# Side chains at the interface: a minibinder for ribosomal protein uS15

The target was small ribosomal subunit protein uS15.

Target sequence: MALTAEQKKEILGQYGLHDTDTGSPEAQVALLTKRIQDLTEHLKVHKHDHHSRRGLLLLVGRRRRLLKYVAQVDVARYRSLIERLGLRR

Starting minibinder: GLSPSQRYFMRLFYWVIYFLNNPEAVDEADSLYRQLFAVEAALERGEDVEANRARRREILARLEAIFDRASRVIAAEVAAASGGPPPPLNQ

Predicted complex (target, then binder):
Amino acid sequence: MALTAEQKKEILGQYGLHDTDTGSPEAQVALLTKRIQDLTEHLKVHKHDHHSRRGLLLLVGRRRRLLKYVAQVDVARYRSLIERLGLRR
Amino acid sequence: GLSPSQRYFMRLFYWVIYFLNNPEAVDEADSLYRQLFAVEAALERGEDVEANRARRREILARLEAIFDRASRVIAAEVAAASGGPPPPLNQ
Repeated sequence: MALTAEQKKEILGQYGLHDTDTGSPEAQVALLTKRIQDLTEHLKVHKHDHHSRRGLLLLVGRRRRLLKYVAQVDVARYRSLIERLGLRR
Repeated sequence: GLSPSQRYFMRLFYWVIYFLNNPEAVDEADSLYRQLFAVEAALERGEDVEANRARRREILARLEAIFDRASRVIAAEVAAASGGPPPPLNQ
């Protein structure tokens, strides 16, 4: 699922390290989280869309790797990001 | 309690959790999807139609088994954490 420019701007403003952040791990995790949510909503209706099912798997793996990276680099940033995105536990 | 649609929605969340914690399953499913798309492309070109339809059915069954396992494993973990029996995901 592709994000609109408006969706990207809102997500980056909310979760980036600063107002123009488009490349940090936090920004990337936030964009991936929205794409995962959108694919999940899409799959509620299109249960047998195998391209979207594969997409979901790949996005989950990519987000996991980025989150592990943030946790290794700066635990405070990791904690803040997880809290704001609702990804804990 | 839950409607069939609501039970399916619960499975979607369980899939995300399972695949987060089981990268081997992600790799297995990804490999099967690559095979599936190759078979579907061959079918679109009209190549070996009966054989490729059989391959498609087999690949889809294996994929559904992975996703069914993902749902059941996470549902059991959720039930164990709440102290109750696992919810029925597949009847």

All structures here were generated by a model, and every effect on binding was predicted from those structures rather than measured.

## Aromatic positions around target Lys44 and His50

The first trial combined Phe9Glu and Phe37Ser. Phe9, in the binder's first helix, had rested against target Lys44, while Phe37, in its second helix, had lain against target His50, His51 and Arg54. Predicted binding was weaker, so the starting design remained the parent, the best design so far and the base for the next trial. The variant could not be placed on the target with confidence. Losing the broad Phe37 contact was a plausible cause, though the substitutions were not tested separately.

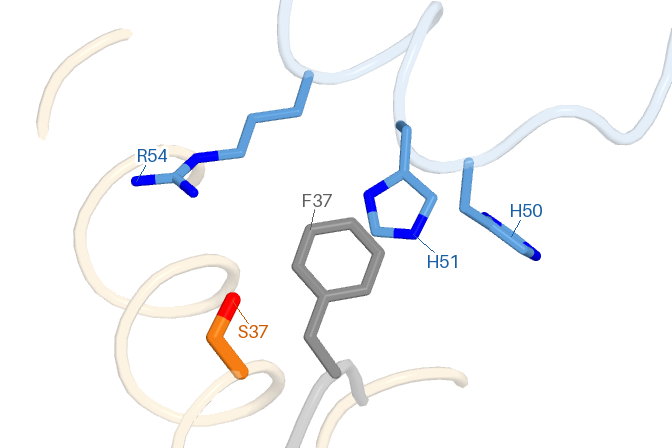
Phe37Ser beside target His50, His51 and Arg54, with the old side chain in gray, the new one in orange and target residues in blue. Here and below, any dashes link polar atoms that lie close in one sampled model; the description keeps to bonds found in a majority of the models.

Phe13Glu changed a first-helix residue that had no consistent contact with the target. Predicted affinity increased, and the variant became the parent. Glu13 had no regular partner in this model either, but the binder shifted on the target. Added negative charge may have suited this arginine- and lysine-rich surface, although no direct contact explained the gain.

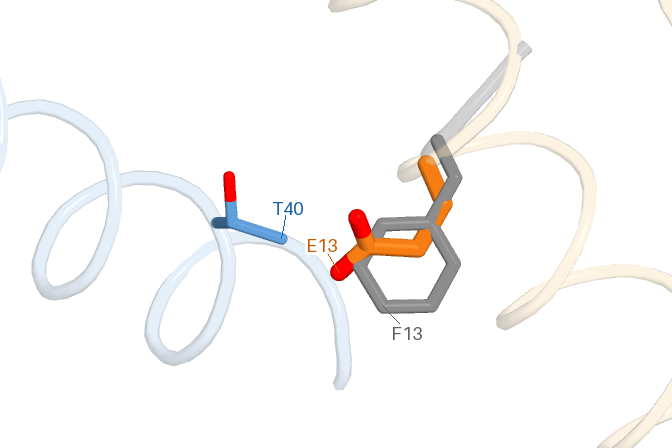
Phe13Glu, shown with target Thr40.

The next trial paired Arg34Lys with Phe37His in the second helix. Arg34 had sat near the like charge of target Arg54, which Phe37 touched along with the two target histidines. The pair lowered predicted affinity and was dropped. Again, no reliable binding arrangement emerged. Both trials that replaced Phe37 ended this way, suggesting that its hydrophobic ring mattered, but neither isolated it.

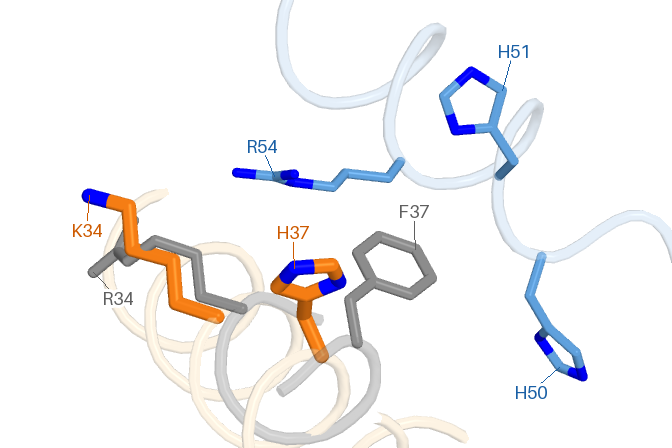
Phe37His and Arg34Lys with target His50, His51 and Arg54.

## Around target Arg53 and along the first helix

In the binder's third helix, Phe67Asp replaced a ring that had leaned on target Arg53 and Leu57. Binding was predicted to be stronger, and Asp67 was carried forward. It formed a salt bridge with Arg53, which binder Glu64 stopped doing. The binder also shifted: its Trp15 now reached target Leu56 and Leu57, while its Leu12 left target Lys44 and its Val16 left target Ile36. The benefit may have come from both the new charge pair and the better-seated tryptophan.

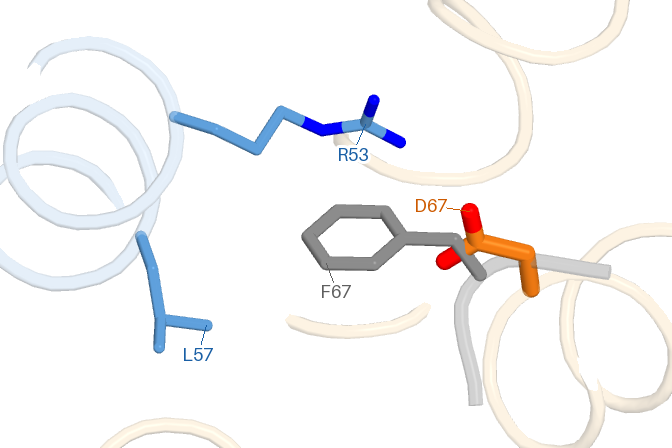
Phe67Asp with target Arg53 and Leu57.

Trp15Phe altered that first-helix tryptophan, which now spanned target Arg53, Leu56 and Leu57. Predicted affinity decreased, and Trp15 stayed. Phenylalanine still touched Arg53 and Leu56 but missed Leu57. Its single ring probably covered less of this largely nonpolar patch than tryptophan's fused rings did.

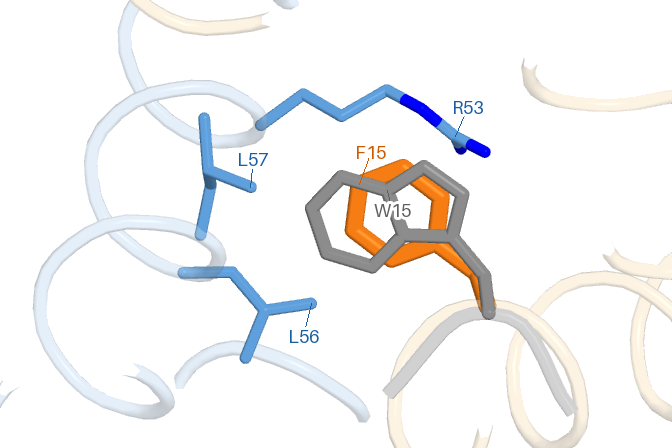
Trp15Phe with target Arg53, Leu56 and Leu57.

Phe9Ala trimmed the side chain lying against target Lys44 to a methyl group. Predicted binding was essentially unchanged, and the parent was kept. Ala9 still touched Lys44, and binder Glu13 gained a salt bridge to that lysine, while binder Tyr8 lost its hydrogen bond to the backbone of target Leu43. Either the ring contributed little or these changes offset one another.

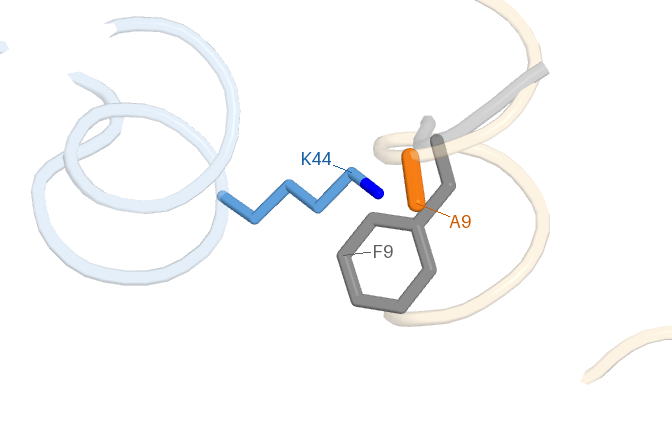
Phe9Ala beside target Lys44.

Trp15Tyr put a phenol where the indole had met target Arg53, Leu56 and Leu57. The result was weaker predicted binding, so the substitution was set aside. Like phenylalanine, tyrosine kept Arg53 and Leu56 and lost Leu57. A hydroxyl group apparently could not stand in for the wider ring system.

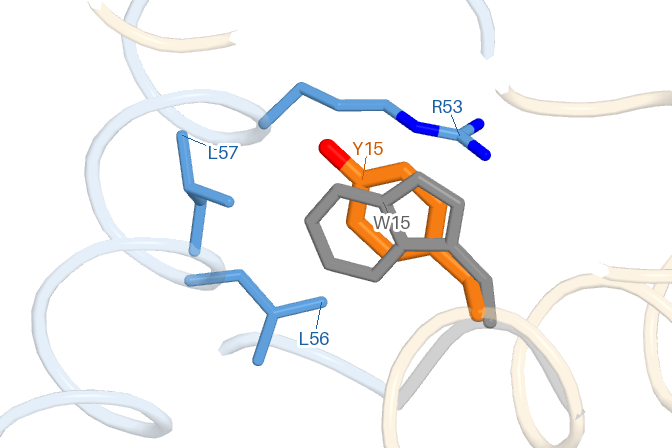
Trp15Tyr with target Arg53, Leu56 and Leu57.

Asp67Pro replaced the third-helix aspartate that paired with target Arg53. Predicted affinity fell sharply, and Asp67 was retained. Pro67 made no lasting contact with the target, and although binder Glu64 resumed its salt bridge to Arg53, that did not compensate. Proline lacks the backbone amide hydrogen that helices use for hydrogen bonding, so it may have distorted the helix as well as removing the charge.

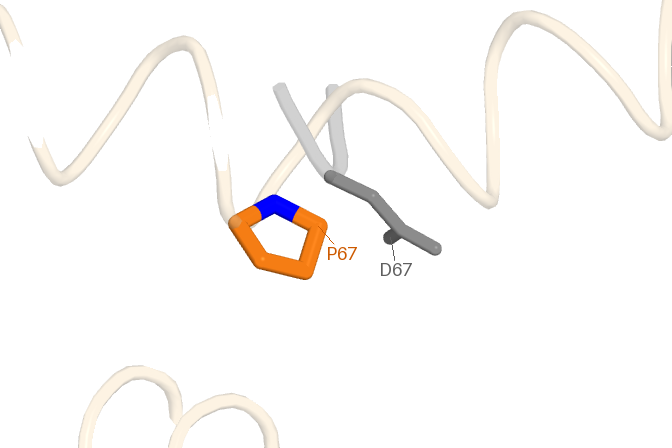
Asp67Pro, with the old binder overlaid on the new pose and no target residue near enough to draw.

## The ends of the first helix

Ile17Gln and Leu20Glu came together in one trial. Ile17 had no regular target contact, whereas Leu20 lay against target Arg64 and made a backbone hydrogen bond with it. Predicted affinity rose, and both substitutions entered the parent. Glu20 formed a salt bridge with target Arg63 and backbone hydrogen bonds with target Arg64 and Arg89, while Gln17 remained without a partner. An acid among these arginines was the likelier explanation, but a contribution from Gln17 could not be excluded.

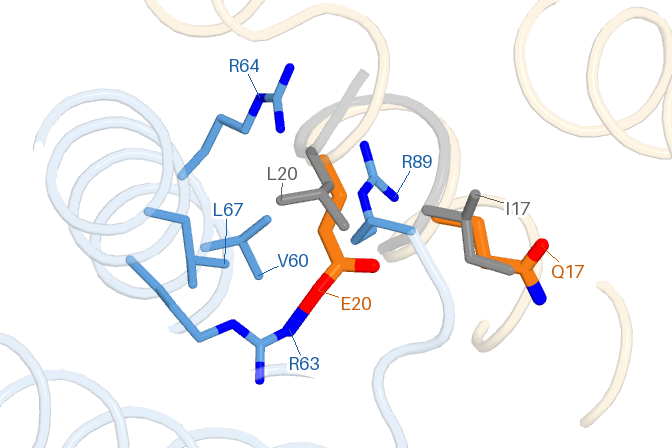
Leu20Glu and Ile17Gln with target Val60, Arg63, Arg64, Leu67 and Arg89.

At the other end of the helix, Ser5Asp changed a serine with no stable hold on the target. It made no appreciable difference to predicted binding and was not kept. Asp5 did form a salt bridge with target Lys47, but binder Tyr8 lost contact with target Lys44, and binder Asn21 lost its hydrogen bond to target Arg89. Salt bridges at the rim of an interface often add little, because water already solvates both charges well.

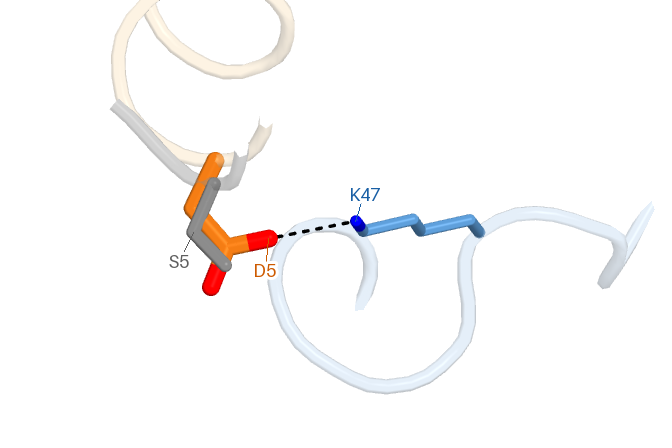
Ser5Asp beside target Lys47.

Asn21Glu replaced the asparagine that hydrogen-bonded to target Arg89 in the parent. Predicted affinity stayed about level, leaving the parent as it was. Glu21 settled on no target residue despite its complementary charge. The original hydrogen bond was therefore probably a minor contributor.

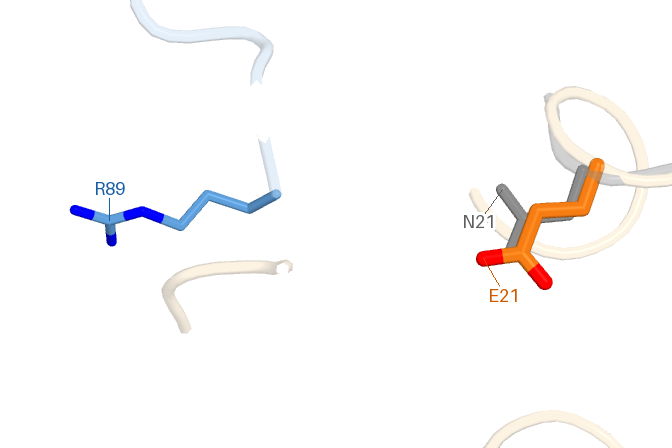
Asn21Glu with target Arg89.

## The patch at target His50 and Arg54

Leu60Phe enlarged a third-helix residue that only grazed target His50. The variant was predicted to bind about as well as the parent and was not adopted. Phe60 made fuller contact with His50, but the salt bridge between binder Asp67 and target Arg53 disappeared. One interaction may simply have been traded for another.

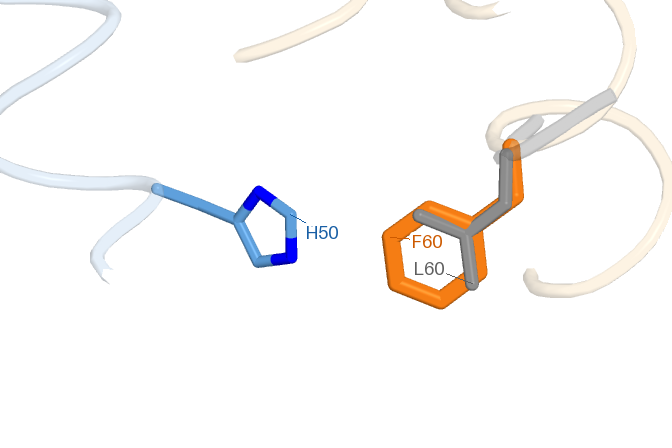
Leu60Phe beside target His50.

Arg34Tyr exchanged the second-helix arginine near target Arg54 for a neutral aromatic residue. Predicted binding weakened, so Arg34 remained. Tyr34 found no consistent partner. Elsewhere, binder Val16 gained contact with target Val60, while binder Tyr8 and Asp30 lost their contacts with target Lys44 and Leu58, respectively. Removing an apparent repulsion was not enough, perhaps because Arg34 helped position neighbors such as Asp30, one helical turn away.

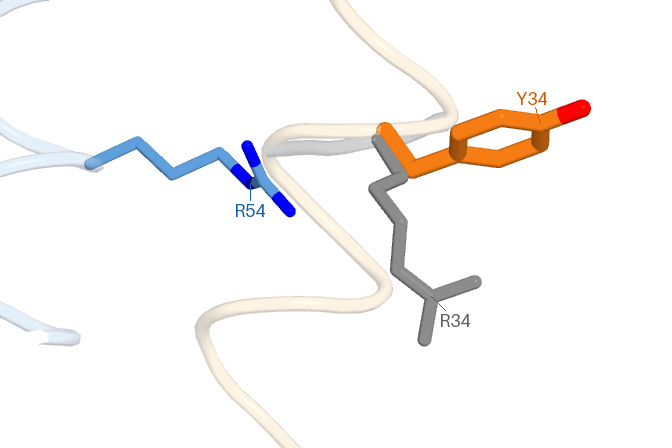
Arg34Tyr with target Arg54.

## From target Lys44 to Arg64

Another trial joined Phe9Gly with Glu20Asp. Phe9 had touched target Lys44, and Glu20 had engaged target Arg63, Arg64 and Arg89. There was little change in predicted affinity, and neither substitution was carried forward. Gly9 only brushed Lys44. Asp20 formed salt bridges with both Arg63 and Arg64, keeping the backbone hydrogen bond to Arg64 but not the one to Arg89.

Nearby, binder Tyr8 switched its hydrogen bond from the backbone of target Leu43 to target Arg53, binder Leu12 picked up Lys44, and binder Glu13 approached the like charge of target Glu41. Gains and losses may have balanced, so neither substitution could be called neutral on its own.

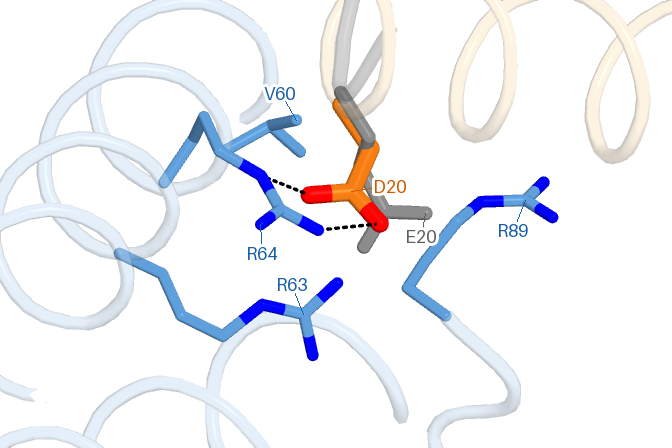
Glu20Asp with target Val60, Arg63, Arg64 and Arg89.

Val26Tyr changed a small second-helix residue that sat against target Leu57. Predicted affinity went down, and the valine was kept. Tyr26 reached target Gly61 as well as Leu57, and binder Val16 and Leu60 gained contacts with target Val60 and His50. However, binder Glu20 lost its backbone hydrogen bond to target Arg64, and binder Asp30 and Tyr33 came away from target Leu58 and His50. The bulky ring seemed to fit only at the expense of existing interactions.

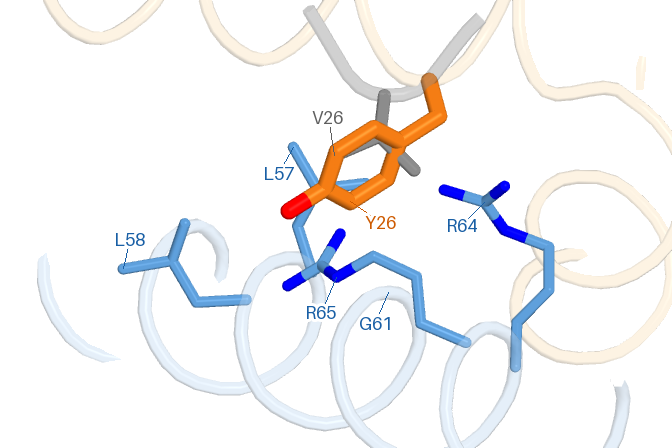
Val26Tyr with target Leu57, Leu58, Gly61, Arg64 and Arg65.

Phe9Leu was tried together with Trp15Phe. In the parent, Phe9 met target Lys44, and Trp15 covered target Arg53, Leu56 and Leu57. This combination gave weaker predicted binding and was discarded. Both new residues kept those partners, including Leu57, while binder Tyr8 gained packing against target Leu43 and binder Leu12 lost Arg53. The earlier single substitutions pointed to position 15 as the likelier cause. If so, merely reaching Leu57 was insufficient, and the size and shape of the indole mattered.

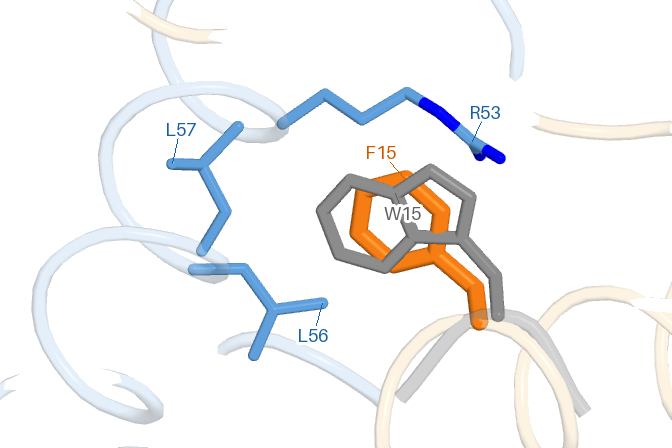
Trp15Phe from the paired trial, with target Arg53, Leu56 and Leu57.

## The whole interface

The best design overall carried Phe13Glu, Ile17Gln, Leu20Glu and Phe67Asp. Its predicted binding was far stronger than that of the starting design, and its interface was modelled with confidence.

Best sequence: GLSPSQRYFMRLEYWVQYFENNPEAVDEADSLYRQLFAVEAALERGEDVEANRARRREILARLEAIDDRASRVIAAEVAAASGGPPPPLNQ

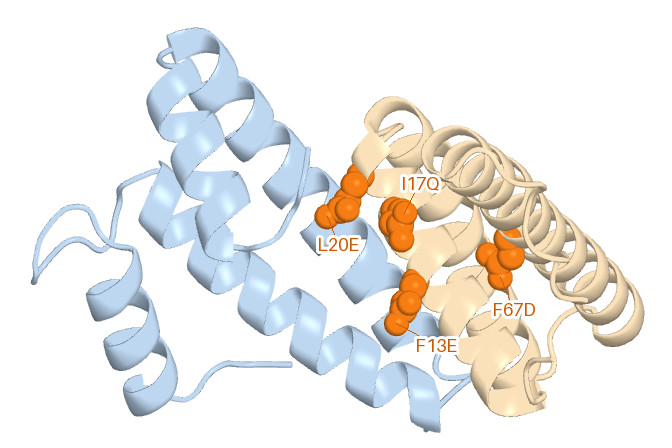
The final complex, with the target in pale blue, the binder in pale orange and the side chains that differ from the start as orange spheres.

The predictions favored a hydrophobic, aromatic center. Binder Trp15 covered target Arg53, Leu56 and Leu57 and was preferred to either smaller aromatic. Binder Phe19, Val26, Ala29 and Tyr33 also gathered around Leu57, while Tyr33, Leu36 and Phe37 met target His50. Binder Tyr8, Leu12 and Val16 extended the packing along the first helix. Of all these, only positions 15, 26 and 37 were varied, so the case for the others rested on modelled contacts alone.

Around that center, the predictions favored acids facing the target's basic residues: Asp67 at target Arg53, Glu20 at target Arg63 and, in the final model, Glu13 at target Lys44, alongside the original Asp30 at target Arg54. Placement mattered, since extra acids at binder positions 5 and 21 brought no predicted gain. Position 9 appeared undemanding and tolerated alanine.

The changes to avoid, on these predictions, were a smaller ring at binder position 15, a bulky tyrosine at 26, tyrosine in place of Arg34, probably the loss of Phe37 and, above all, proline at helical position 67.